# Nanobody substitutions against a histidine kinase domain

The target is a signal transduction histidine kinase dimerisation/phosphoacceptor domain-containing protein, possibly one domain of it: MKHEFVNPLKPIGYVEPEVLQHEAAVRLFIGRVATLVDELDSAARTVNADSPATARHLRLVSQQMSAMALTALETWPKGPRRS

The starting binder is a nanobody (VHH): AVQLQASGGGFVQPGGSLRLSCAASGFTGDYSAMGWFRQAPGKEREFVSAIRLYGGSTYYADSVKGRFTISRDNSKNTVYLQMNSLRAEDTATYYCARQGGRSLRLSPDEDEYDVWGQGTQVTVSS

Predicted structure:
């Protein structure tokens, strides 16, 4: 863990570790869901010729995951504000 | 509002390389995607490649896989298309576009893209 030396005058651009942890968590969650959405869409394309019904179901799941992730992003608890 | 400016086109011999750039201004959100399309004279515009701005996932049309690479510079809000091993059939006007709506899905469908840049001409001829 990188130890930041405490100084009465914080450098310009300093961000408290709690703010960085919150932003990292939000970014990680959305990024992982986006990856799963991409994998579902890729699988749908792969099977589309042999099983169009399966491809449609995979795309529907992908759409639901995308919508859920965007809703979560908008309602994600507000993290510590950078002062 | 989001604005897109494509650049980097030119004349190149078959087998050559070019790097296209798409600079975005007013762009917000890390979960949007940016894509490249191309249109040759007398043909329909076709999907080339896309990159998710959040997470960096990429997608390519079969006709360009292995030859083209899409990438992004987050610090400059710029998306690049590195085009290697160019062929005469790659000759087209290349457009960059932002995938519209509030979706995390990467789509090759041009109807999903709501902001379009001006085209940049790529000509591959011996």
């Amino acid at each position: 863990m990188k130890h930041e030396f405490v100084n009465p005058l914080k450098p310009i651009g300093y961000v408290e570790p709690e703010v960085l942890q919150h932003e990292a968590a939000v970014r990680l969650f959305i990024g992982r869901v986006a990856t799963l959405v991409d994998e579902l869409d890729s699988a749908a394309r792969t099977v589309n010729a042999d099983s169009p019904a399966t491809a449609r179901h995979l795309r529907l799941v992908s759409q639901q995951m995308s919508a859920m992730a965007l809703t979560a992003l908008e309602t994600w608890p507000k993290g510590p504000r950078r002062s | 509002a989001v604005q897109l400016q494509a650049s980097g086109g030119g004349f190149v011999q078959p087998g050559g390389s070019l790097r296209l750039s798409c600079a975005a201004s007013g762009f917000t959100g890390d979960y949007s995607a940016m894509g490249w399309f191309r249109q040759a004279p007398g043909k329909e515009r076709e999907f080339v490649s896309a990159i998710r701005l959040y997470g960096g996932s990429t997608y390519y049309a079969d006709s360009v896989k292995g030859r083209f690479t899409i990438s992004r510079d987050n610090s400059k809000n710029t998306v690049y298309l590195q085009m290697n091993s160019l062929r005469a059939e790659d000759t087209a006007t290349y457009y960059c576009a932002r995938q519209g709506g509030r979706s995390l899905r990467l789509s090759p469908d041009e109807d999903e893209y709501d902001v379009w840049g001006q085209g940049t001409q790529v000509t591959v001829s011996s």

The site is helical, spanning target residues Arg27 to Arg45 and Arg59 to Leu73. It mixes hydrophobic side chains (Ile30, Val37, Leu70) with acidic (Asp38, Asp41) and neutral polar ones (Ser62, Gln63, Ser66).

All structures and binding effects here are computed, not measured. Each round substitutes binder residues in the best design so far, the incumbent, and is judged against it. Numbering is sequential along each chain and follows no antibody scheme.

## The three binding loops

Round 1 makes Gly101→Pro in CDR3, and predicted binding is improved. The starting nanobody cannot be placed reliably on the target, whereas this variant can, with Pro101 just grazing target Leu70. So little contact suggests that proline acts by stiffening the loop. The variant becomes the incumbent.

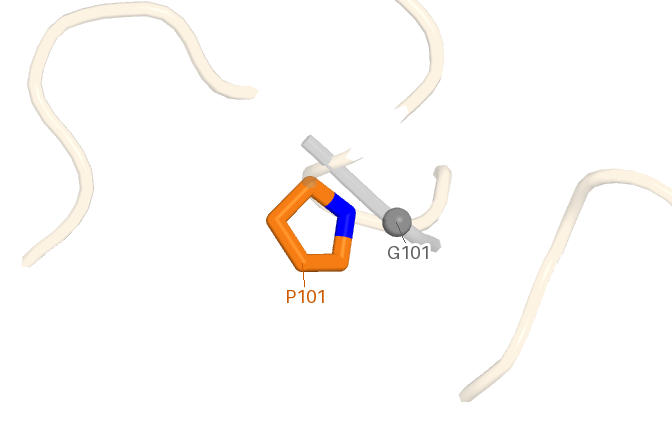
Gly101→Pro, with the old binder laid onto the new pose, the old side chain gray and the new orange; target residues, blue in close-ups, are too distant to appear here. Only one of the repeated predictions is pictured each time, with dashes for its possible hydrogen bonds; a bond that most other predictions lack is treated as absent in the text.

In round 2, Asp30→Trp in CDR1 is predicted to weaken binding greatly. Asp30 only brushes target Arg27, and with tryptophan the complex has no dependable pose. The bulky ring may not fit at this edge.

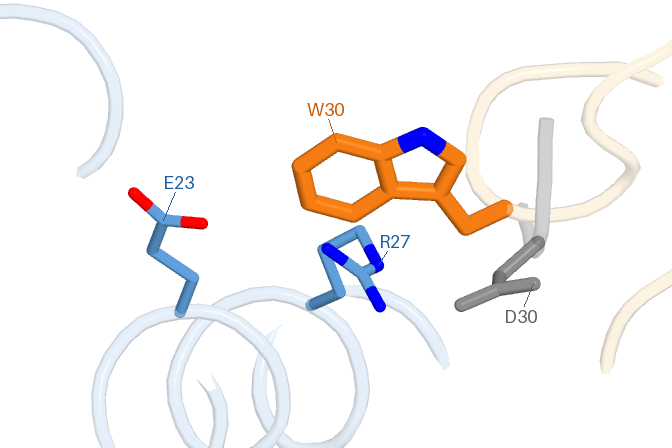
Asp30→Trp, laid onto the earlier pose, with target Glu23 and Arg27.

Round 3 pairs Tyr54→Ser with Ser57→Gly in CDR2, and computed binding goes up. Tyr54 lies against target Leu28, Gly31 and Arg32, while serine only skims Gly31 and Thr35. Gly57 gives up Ser57's hydrogen bond to target Asp38.

Elsewhere, binder Leu104 leaves target Ala69, but hydrogen bonds form from the binder's Thr58 backbone, Leu104 backbone and Arg105 to target Arg45, Ser66 and Gln63, respectively. A trimmer CDR2 may let the nanobody seat differently. Neither substitution can be credited alone, and both carry forward.

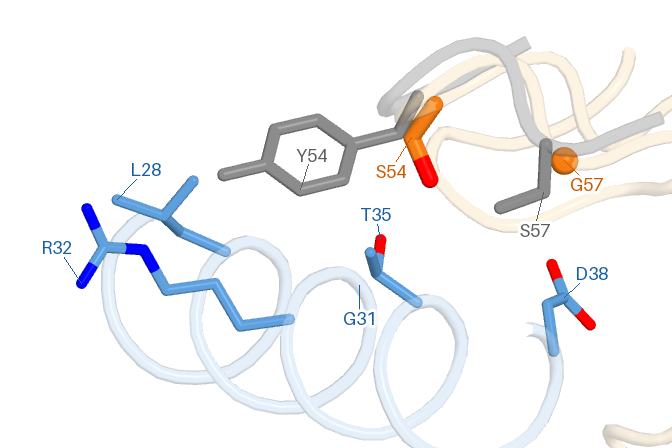
Tyr54→Ser and Ser57→Gly, with target Leu28, Gly31, Arg32, Thr35 and Asp38.

## Around target Asp38

Round 4 combines Arg52→Tyr in CDR2 with Ser103→Gln in CDR3, and predicted affinity decreases sharply. In the incumbent, Arg52 rests on target Ala34 and forms a salt bridge with Asp38, while Ser103 lightly touches target Ser66 and Leu70. The variant has no reliable pose. Losing the charge pair is a plausible cause, but either substitution could contribute.

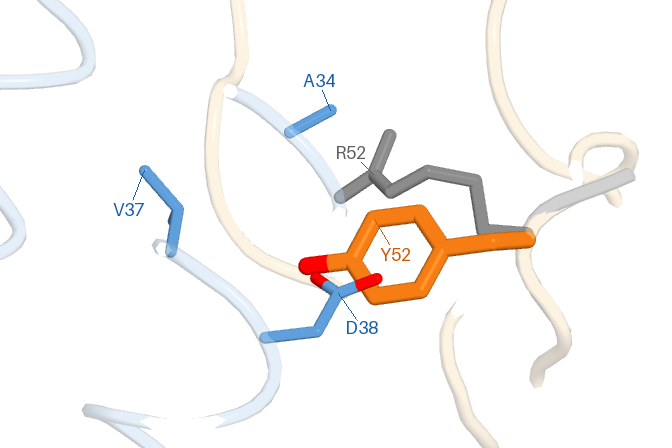
Arg52→Tyr, laid onto the earlier pose, with target Ala34, Val37 and Asp38.

With Leu106→Tyr in CDR3, the round 5 variant is predicted to bind far worse. Leucine sits against target Asp38, whereas tyrosine leaves the binder's placement uncertain. The space probably cannot take a longer, rigid side chain.

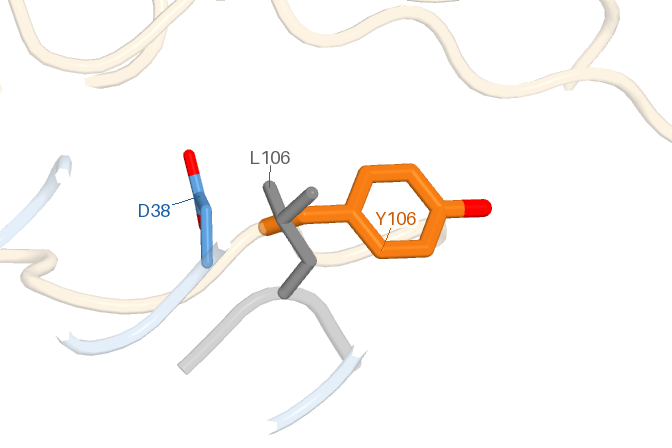
Leu106→Tyr beside target Asp38.

## Between target Ile30 and Leu70

Round 6 makes Ser54→Gly and, in CDR3, Leu104→Ile; predicted binding is reduced. Position 54 loses its faint contacts. Leu104 nestles against target Ile30, Ser66 and Leu70, its backbone hydrogen-bonded to Ser66. Isoleucine trades target Ile30 for Ala34 and Ala69 and loses that bond, while binder Arg105 parts from target Gln63. Branching near the backbone may shift the loop, though Gly54 could share the blame.

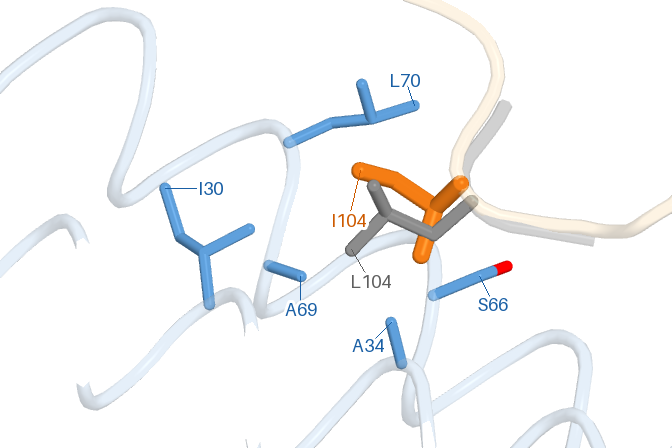
Leu104→Ile among target Ile30, Ala34, Ser66, Ala69 and Leu70.

Round 7 tries Leu104→Thr alone, and computed binding goes down steeply. Threonine hydrogen-bonds to target Ser66 and meets Ala69, but loses leucine's packing against Ile30 and Leu70. Binder Arg105 also loses its bond to target Gln63 and its packing against Ser66. New polar contacts apparently cannot replace leucine's hydrophobic reach.

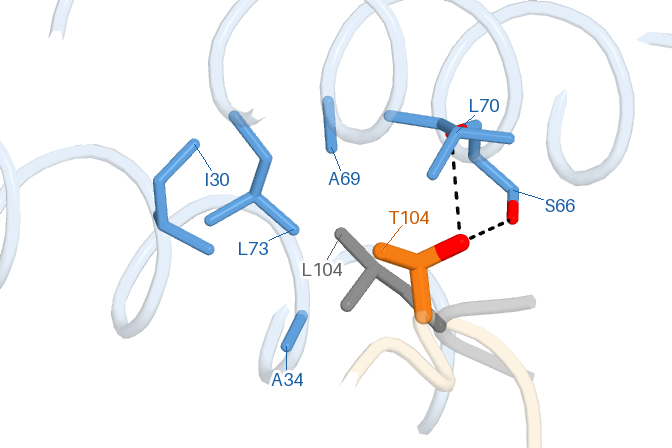
Leu104→Thr among target Ile30, Ala34, Ser66, Ala69, Leu70 and Leu73.

## Across CDR1, CDR2 and CDR3

In round 8, Gly29→Asn in CDR1 is predicted to strengthen binding. Neither residue touches the target consistently, so contacts do not explain the gain; an effect on loop shape is possible. Asn29 joins the incumbent.

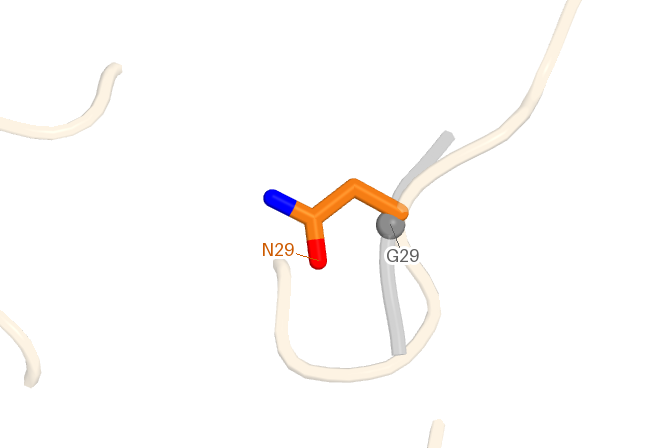
Gly29→Asn, with no target residue near enough to draw.

Round 9 joins Gly55→Asp in CDR2 with Ser103→Tyr, and predicted binding is greatly reduced. In this incumbent, Gly55 grazes target Thr35 and Ser103 hydrogen-bonds to target Ser66. The variant finds no convincing pose. Either larger side chain might crowd the helices, and their effects cannot be separated.

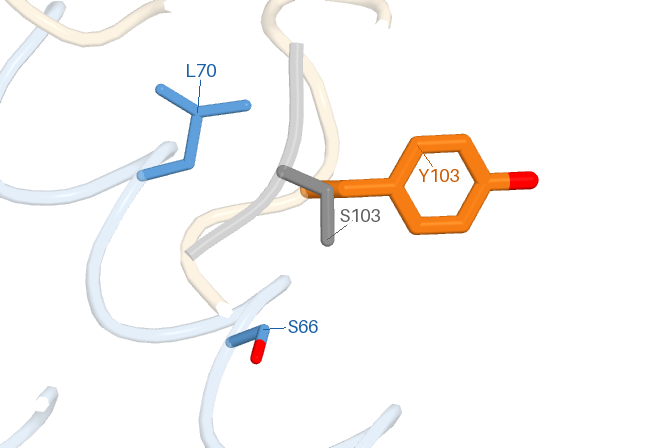
Ser103→Tyr with target Ser66 and Leu70.

Arg102→Gln in CDR3 leaves predicted binding essentially unchanged in round 10. Both residues merely brush target Leu70, so the positive charge seems dispensable. The incumbent keeps Arg102.

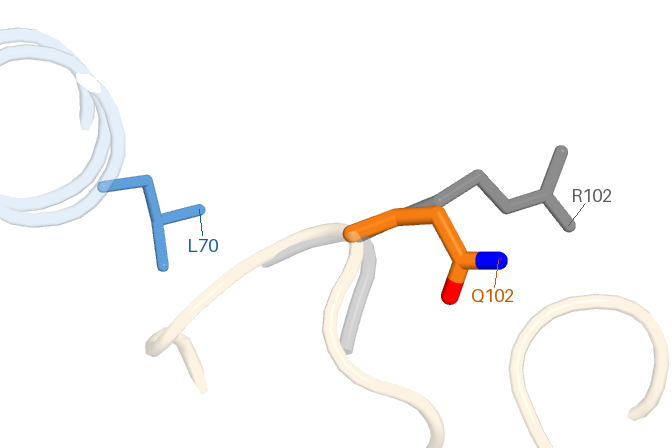
Arg102→Gln near target Leu70.

Round 11 makes Tyr59→Phe in CDR2, and computed binding holds about level. Either ring lies against target Arg45, suggesting that the hydroxyl adds little. Binder Asp30 also settles against target Arg27, without evident benefit. Tyr59 stays.

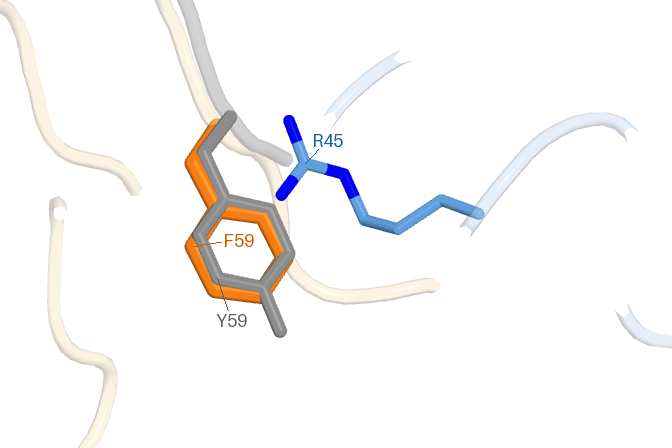
Tyr59→Phe beside target Arg45.

Round 12 makes Arg52→Ile, and predicted affinity decreases drastically. Isoleucine is short and uncharged, so it cannot reproduce the salt bridge to target Asp38, and no trustworthy pose remains. Unlike round 4, this isolates position 52, where arginine's reach and charge probably both matter.

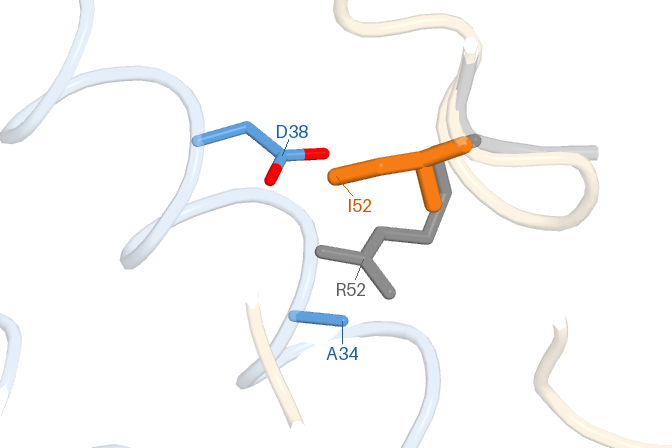
Arg52→Ile, laid onto the earlier pose, with target Ala34 and Asp38.

In round 13, Gly100→Gln in CDR3 is predicted to weaken binding. Neither residue makes lasting target contact, yet binder Ser103 and Arg105 lose their hydrogen bonds to target Ser66 and Ser62, respectively. Glycine may permit a backbone turn that positions the rest of the loop.

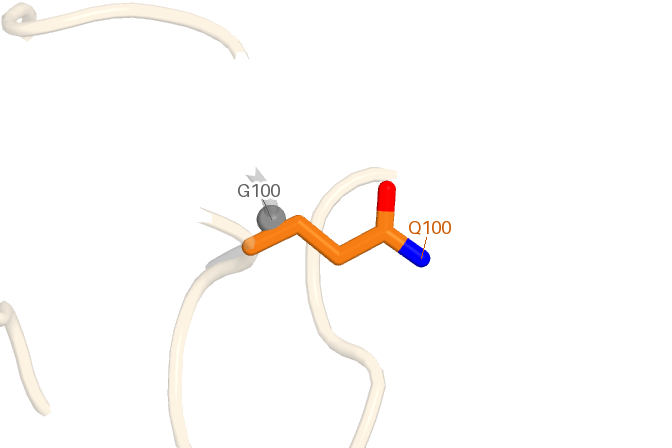
Gly100→Gln, with no target residue close enough to show.

## The CDR1 side, near target Arg27

Round 14 tries Asp30→Gln, and predicted affinity stays about the same. The marginal contact with target Arg27 disappears, as does binder Arg105's hydrogen bond to target Gln63. Neither seems essential, but the incumbent stands.

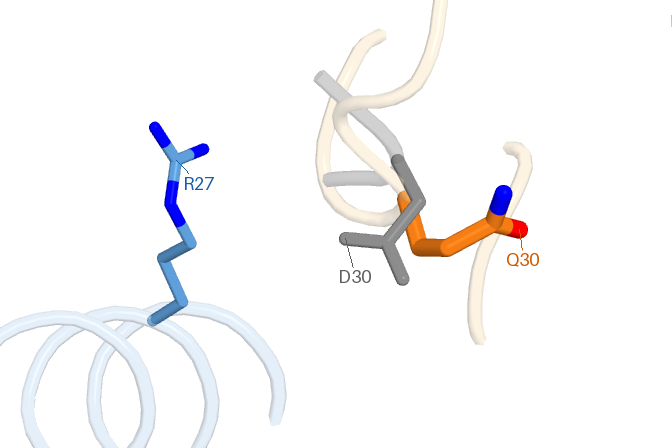
Asp30→Gln near target Arg27.

Round 15 couples Tyr31→Thr in CDR1 with Gly57→Val, and the variant is predicted to bind much worse. Tyr31 spans target Ile30 and Leu73, while threonine reaches only Ile30. Valine presses on target Asp38, which glycine hardly meets.

CDR3 contacts change too: binder Ser103 and Leu104 lose their hydrogen bonds to target Ser66, and Arg105 its packing there. New contacts with target Arg27, Ser62 and Ala69 do not compensate. The lost ring, the added bulk or both may be responsible.

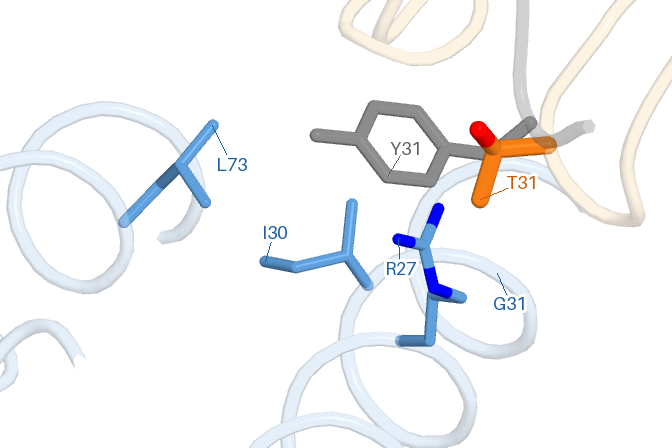
Tyr31→Thr with target Arg27, Ile30, Gly31 and Leu73.

With Asp30→Ser in round 16, predicted binding is effectively unchanged, and Asp30 stays. Serine, like glutamine, gives up the light touch on target Arg27. Tryptophan's penalty therefore more likely reflects bulk than lost charge.

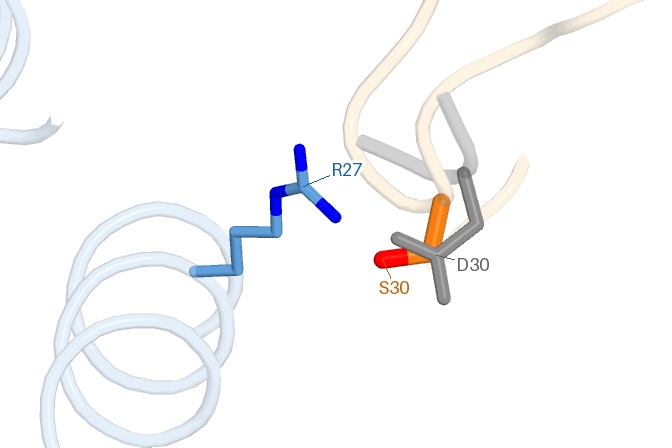
Asp30→Ser near target Arg27.

## CDR3 along the target's Ser66 helix

Round 17 makes Ser103→Gly, and computed binding goes down. Serine's hydrogen bond to target Ser66 vanishes, binder Leu104 loses its hold on Ser66 and meets Ala69, and binder Arg105 loses its bond to target Gln63. Binder Arg102 gains packing against target Leu70 and a salt bridge to Glu74, but these fall short. Serine probably helps keep its neighbours aligned.

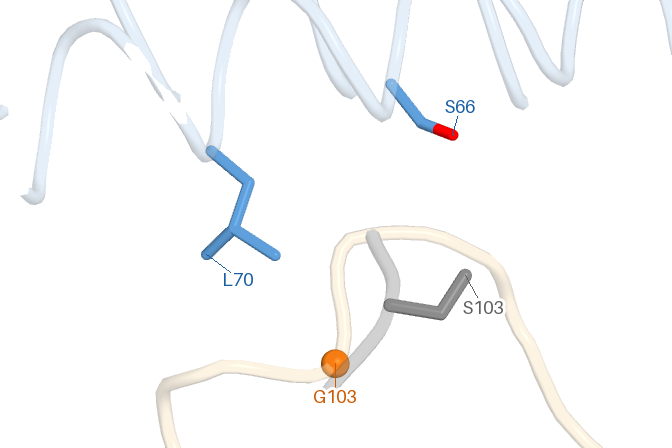
Ser103→Gly with target Ser66 and Leu70.

In round 18, Arg105→His makes little difference to predicted affinity. Arginine lies along target Val37, Gln63 and Ser66, forms a salt bridge with Asp41 and hydrogen-bonds to Ser62 and Gln63. Histidine covers much the same surface and hydrogen-bonds to Asp41 and Ser62. That appears sufficient, even though binder Ser103 loses its bond to target Ser66. Arg105 is retained.

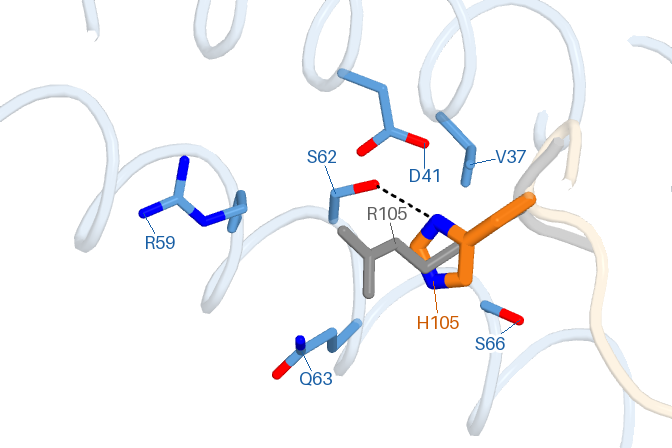
Arg105→His among target Val37, Asp41, Arg59, Ser62, Gln63 and Ser66.

Round 19 combines Pro101→Glu with Leu106→Ile, and the variant is predicted to bind about equally well. Glutamate grazes target Leu73 as well as Leu70, and isoleucine preserves the packing against target Asp38. Binder Arg105 gains packing against target Ser62 and loses its bond to Gln63. Round 1's gain may thus reflect replacing a flexible glycine more than adding proline, though the paired change leaves this uncertain. Neither substitution is kept.

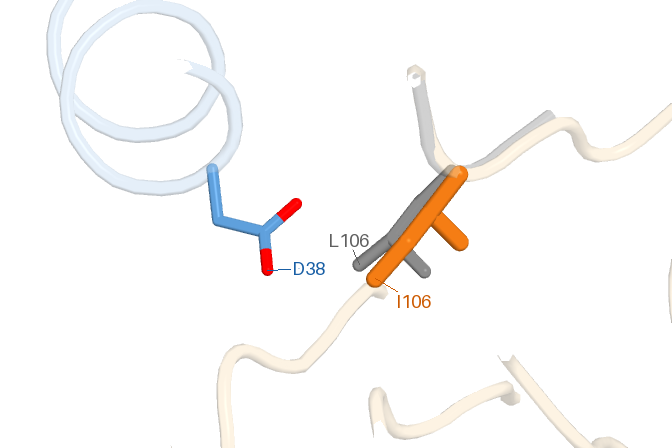
Leu106→Ile beside target Asp38.

## The whole interface

The best design overall comes from round 8 and carries Gly29→Asn, Tyr54→Ser, Ser57→Gly and Gly101→Pro: AVQLQASGGGFVQPGGSLRLSCAASGFTNDYSAMGWFRQAPGKEREFVSAIRLSGGGTYYADSVKGRFTISRDNSKNTVYLQMNSLRAEDTATYYCARQGPRSLRLSPDEDEYDVWGQGTQVTVSS

It is predicted to bind far better than the start, with moderate confidence in the modelled interface.

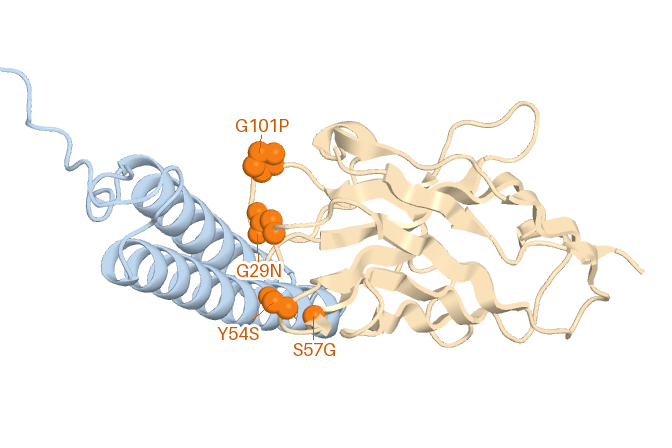
The final complex, with the target pale blue, the binder pale orange and side chains that differ from the start as orange spheres.

The predictions favor a binder with arginine at 52 to pair with target Asp38, and leucine at 104 to span target Ile30 and Leu70. Around these, they favor a small, polar serine at 103, an aliphatic residue at 106, and arginine or histidine at 105 to reach target Asp41 and Ser62. Aromatic rings complete the interface: binder position 59 meets target Arg45, beside the bond from the Thr58 backbone, and binder Tyr31, never changed alone, covers target Ile30 and Leu73.

Among the binder's supporting positions, the predictions favor Asn29, Ser54 together with Gly57, glycine at 100 and a less flexible residue than glycine at 101. They argue against large aromatics at 30 or 106, threonine at 104, glycine at 103 and giving up Arg52.